Designing a nanobody against ribonuclease VapC

The target was the Actinomycetes ribonuclease VapC, a member of a family of bacterial toxins that cleave RNA. Its site comprised helical surfaces and adjoining loops.

Target sequence: MRLVLDASVLIAWLDPEDAHHEQVLHALNGAAREEWAISSLTLAEVMTRAAADEERFAALGEAIADLELVVLPVDDGDAESLARLRSVSGLRMPDCCVLLTASAHGGRILSTDAQLVRRAGDLGLDARLP

Starting nanobody: QVQLVESGGGSVQPGGSLRLSCVVSGYTSSINGIGWFRQVPGKGLEWVSGINLRGDNTYYADSVKGRFTISQDNAKNTVYLQMNSLKPEDTAMYYCAASDLFLAVPEVYDYWGKGTQVTVSS

Predicted complex (target, then binder):
């Protein structure tokens, strides 16, 4: 099965000082045998946290590579889908990329963002807090 | 263009079973979400079940969970809705619909079949 991660979950996983670290650690350990997936834009959002520091950027890239995530591209064919997702969800575009990954490629969403989880559920997707 | 053809409707007694088929044809490379909707005359559409074809994820409205099963046969470009333990309130026109996304809301579906009638009565 596929677990679709948003940026909040990856950030919390990678940062022991994040307020959600323990919850996310527990949830991801319980899903260790599932395929973990993100969109390429979700990955870019995570990497933005380190963009101003080349040493942190490289270290973050290596940590992410060790997770062996399935990174799903967002291409020009997704533009209409993202616009529809924005319109029906009312969420910001980064969250719409998470919805796109689940609605177009399948899987359940894991996120620390309660609004994202609630709106995804309203739209019939499977979404959970850690 | 994408075309959807439903079949398998009919009349059954309460407790009976039917299997609906939705054959998807035409240019289908972008189609990923298939939904079943139903409508009683004079009422709005009700989402029943759906499938995300790439992930093979299946979804059900609470009113049909445990009784209905959605599945796909990629070799035949067909989605099935197996309906068991049918009740009089399941009586409706059943439509399949297709989109590049799965969501349980009708406004995201661009392509619709003409429907197949299901009647459950004594």

Numbering is sequential along each chain. All structures and effects were computed, and none was confirmed by experiment. Every substitution was made in the nanobody, and each mutant was compared with the best design so far, the working design.

The first mutant combined N57D in CDR2 with L101I in CDR3. N57 had touched target G106 and hydrogen-bonded to the G107 backbone, while L101 lay against target S81, L85, S103 and A104. The predicted verdict was improved binding, and both substitutions were kept. Each retained its contacts, while binder R54 gained a hydrogen bond to target H105 and binder N32 lost one to target S103. Neither substitution could be credited alone.

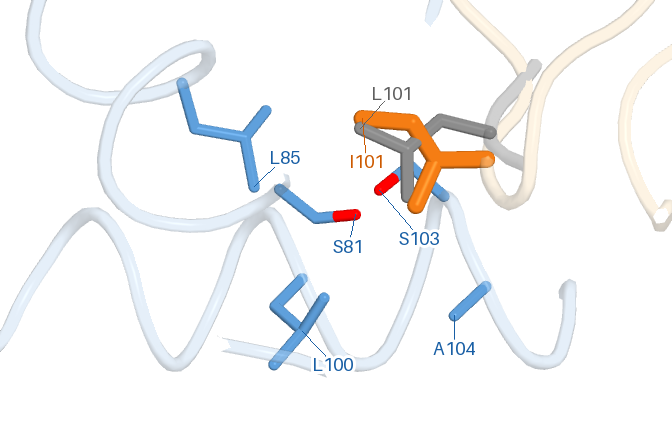
L101I beside target S81, L85, L100, S103 and A104, with the old side chain gray, the new one orange and the target blue. Throughout, dashed lines are the polar contacts of just the one model drawn; the text goes by what most predictions agree on, which may be fewer bonds.

A104F altered a CDR3 alanine whose backbone hydrogen-bonded to that of target L123. Interaction was predicted to be strongly disfavoured, and no reliable complex emerged. A bulky ring may not fit where the two backbones approach so closely.

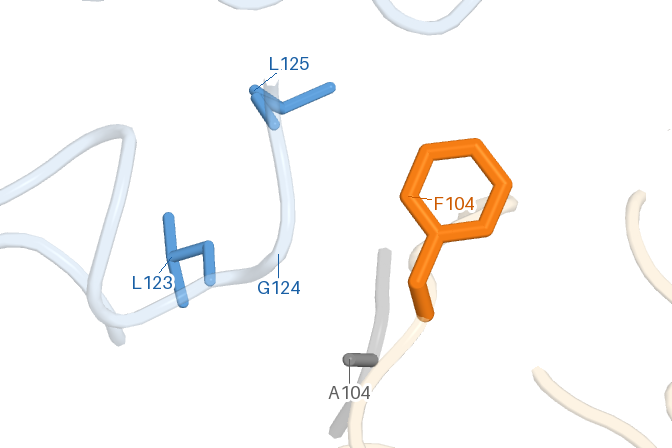
A104F beside target L123, G124 and L125.

N32Y replaced a CDR1 residue that hydrogen-bonded to the backbone of target A104. This mutant was expected to roughly equal the working design, and was not adopted. Tyrosine only grazed that alanine, suggesting that the bond was dispensable.

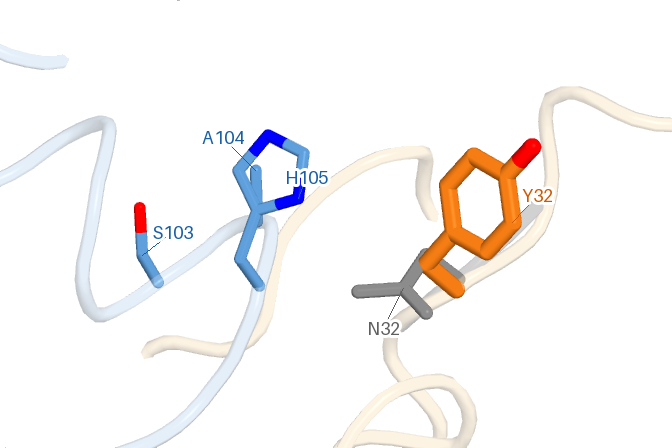
N32Y beside target S103, A104 and H105.

R54T was paired with L103Y. R54, in CDR2, had hydrogen-bonded to target H105 and the A104 backbone, while L103 rested on target L85 and L125. The computed verdict was greatly reduced binding, without a dependable pose. Threonine's shorter reach or tyrosine's bulk among the leucines could have been responsible.

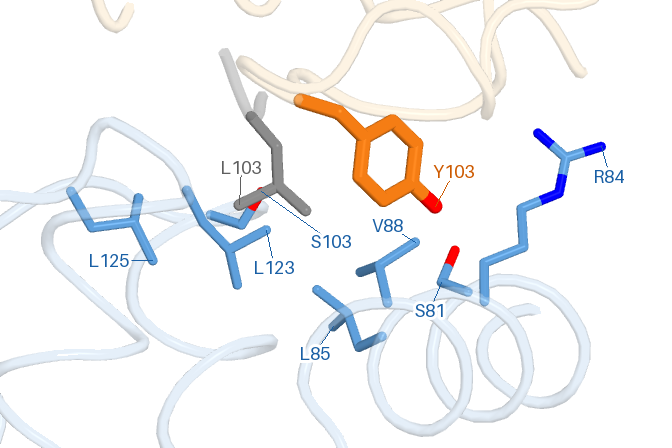
L103Y beside target S81, R84, L85, V88, S103, L123 and L125.

Y109F removed the hydroxyl from a CDR3 tyrosine that only brushed target R84. The modelled interaction was disfavoured. Phenylalanine made no persistent contact, and binder F102 lost its packing against target L125, so the tyrosine may have helped to shape the loop.

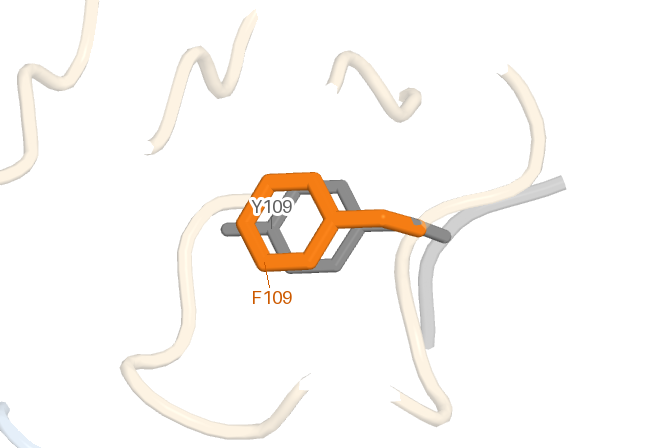
Y109F, with no target residue near enough to be drawn.

N52L exchanged a CDR2 asparagine that hydrogen-bonded to the backbone of target S103. The mutant was expected to surpass the working design and took its place. Leucine lay against target S103, A104 and H105, although binder R54 lost its hold on H105. Nonpolar packing probably suited this helix end better than a polar group that had to shed water.

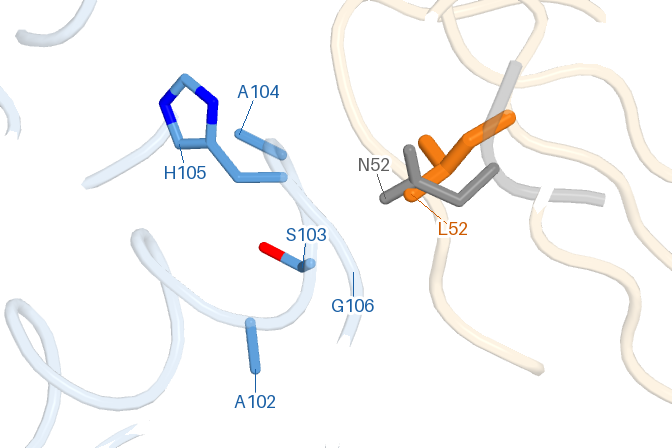
N52L beside target A102, S103, A104, H105 and G106.

Another mutant combined D100N with the reversions L52N, D57N and I101L. D100 had hydrogen-bonded to target S81, L52 and I101 had packed around target S103 and A104, and D57 had touched target G106. The predicted verdict was much weaker binding. N100 kept its bond and N52 regained backbone bonds, but binder V105 left target V88. Undoing the earlier gains plausibly explained much of the decline.

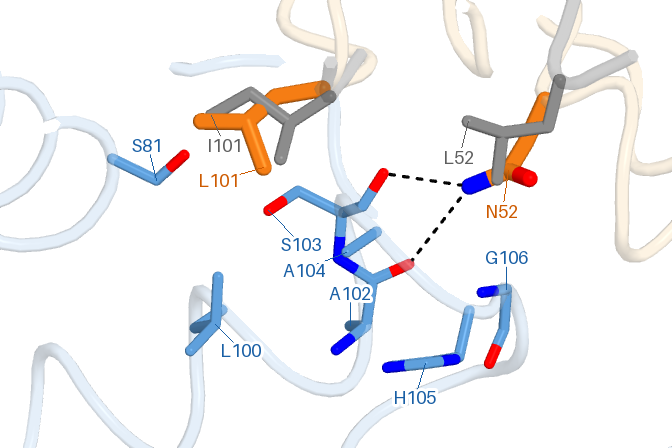
I101L and L52N beside target S81, L100, A102, S103, A104, H105 and G106.

D100Y and F102H were introduced together. D100 had bonded to target S81, while F102 made a backbone-to-backbone hydrogen bond with target S103 and covered G124 and L125. Interaction was predicted to be disfavoured. Y100 traded its bond for contact with target A104, and the more polar H102 kept the backbone bond but lost the packing. Either loss could have mattered.

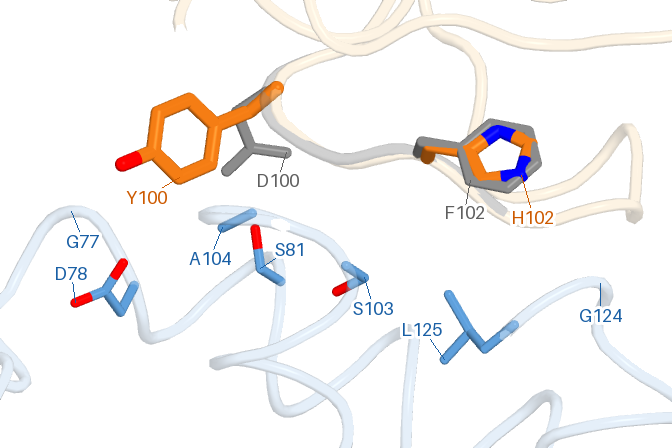
F102H and D100Y beside target G77, D78, S81, S103, A104, G124 and L125.

N32L accompanied I101F. N32 had bonded to the backbone of target A104, and I101 had nestled among target S81, L85, S103 and A104. The mutant was expected to fall short of the working design. L32 packed against target A104 and F101 kept the same neighbours, but binder D100 lost its bond to S81, perhaps displaced by the adjacent ring.

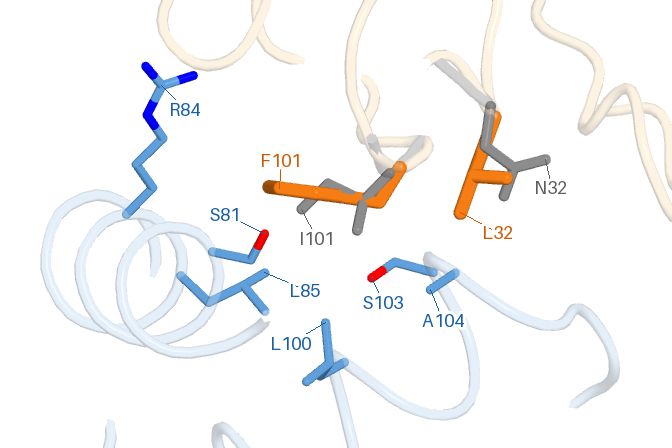
I101F and N32L beside target S81, R84, L85, L100, S103 and A104.

N32D, D57S, S99R and E107Q were then combined. N32 had bonded to target A104 and D57 had touched target G106, while S99 and E107, in CDR3, skimmed target R84. The computed verdict was sharply reduced binding, with no trustworthy pose. Adding positive charge and removing negative charge near R84 may have been unfavourable, but the cause was not isolated.

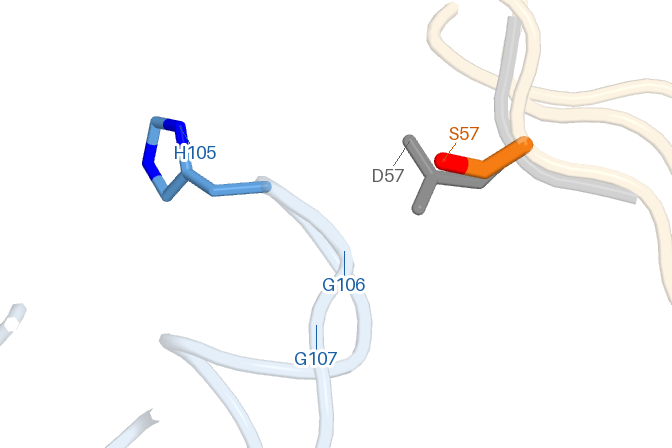
D57S, overlaid on the working design's pose, beside target H105, G106 and G107.

S99A, D100S, L103I and V108I all fell within CDR3. S99 had grazed target R84, D100 had bonded to target S81, L103 had touched target L85, S103 and L125, and V108 had hydrogen-bonded through its backbone to R84. Interaction was predicted to be favoured, and all four were carried forward. A99 made no lasting contact, S100 preserved the S81 bond, and I103 touched target L85, L123 and L125, while binder V105 left L123. I108 kept its bond and also packed against R84. That extra packing, or removing a charge at binder position 100, may have helped.

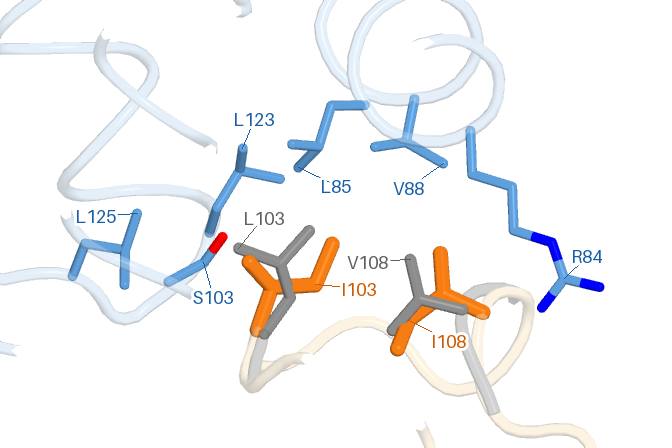
L103I and V108I beside target R84, L85, V88, S103, L123 and L125.

I103L reversed one of these substitutions, at the residue touching target L85, L123 and L125. The mutant was expected to roughly match the working design, which was retained. Leucine gave up L123, but binder V105 regained it. Either isomer apparently suited this patch, so the preceding gain probably arose from the other substitutions.

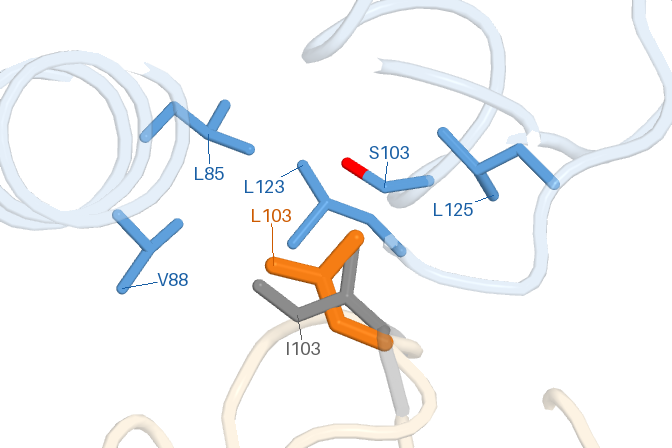
I103L beside target L85, V88, S103, L123 and L125.

L52K, F102L, I103L and Y109W followed together. L52 had covered target S103 to H105, F102 and I103 had shared target L125, and Y109 had brushed target R84. The predicted verdict was far poorer binding, and no credible complex formed. Since I103L alone was tolerated, the likelier causes were the charged lysine or the altered aromatic residues.

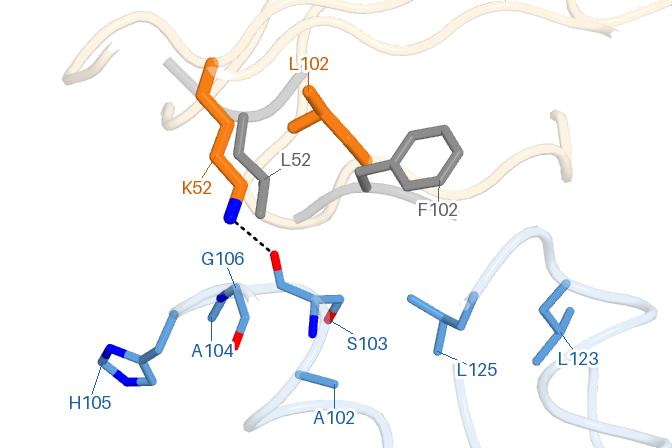
L52K and F102L beside target A102, S103, A104, H105, G106, L123 and L125.

D57N was paired with Y109G. D57 had touched target G106 and bonded to the G107 backbone, whereas Y109 lay at the fringe, near target R84. The modelled interaction was heavily disfavoured. N57 lost the bond, G109 made no stable contact, and binder L52 and I103 shed packing, despite new contacts elsewhere. Asparagine had made that bond in other designs, so glycine may have loosened CDR3 and shifted the pose.

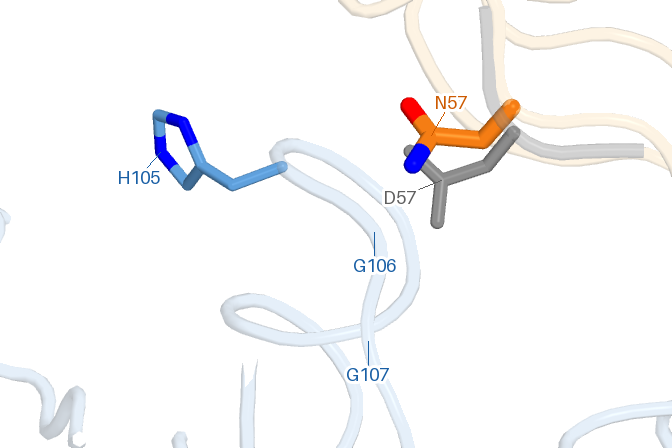
D57N beside target H105, G106 and G107.

L52Y, Y59N, S100P and I101L were combined. L52 and I101 had packed around target S103 and A104, Y59 in CDR2 had skimmed the target loops, and S100 had bonded to target S81. The mutant was expected to fall far short of the working design. Y52 and N59 gained bonds to the backbones of target H105 and G124, respectively, and L101 kept its neighbours. However, Y52 no longer covered target S103 and A104, proline lost the S81 bond, and binder I103 left target L85. These losses probably outweighed the new bonds.

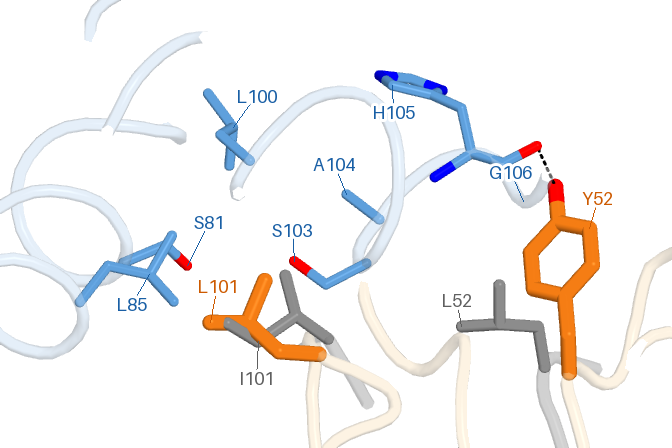
I101L and L52Y beside target S81, L85, L100, S103, A104, H105 and G106.

The best design overall carried N52L, N57D, S99A, D100S, L101I, L103I and V108I. It was predicted to bind far better than the starting nanobody, with a confidently modelled interface.

Final sequence: QVQLVESGGGSVQPGGSLRLSCVVSGYTSSINGIGWFRQVPGKGLEWVSGILLRGDDTYYADSVKGRFTISQDNAKNTVYLQMNSLKPEDTAMYYCAAASIFIAVPEIYDYWGKGTQVTVSS

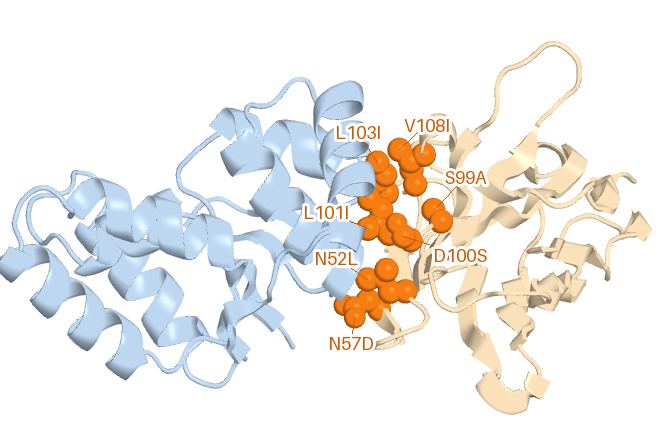
The final complex, with the target pale blue, the binder pale orange and side chains differing from the start as orange spheres.

For this target, the predictions favoured aliphatic side chains over the helices: leucine at binder position 52 against target S103 to H105, isoleucine at 101 near target L85, and either at 103 against target L85 and L125. Binder F102 and a small residue at 104 supplied backbone bonds to target S103 and L123. Around this core, the best model had a small polar residue at 100 bonding to target S81, binder D57 on the G106 loop, and binder I108 and D110 meeting target R84, the latter through a salt bridge. The predictions argued against a bulky ring at binder position 104 or replacing Y109 and, less certainly because the substitutions came in groups, against rings at 101 and 103 or polar residues at 102.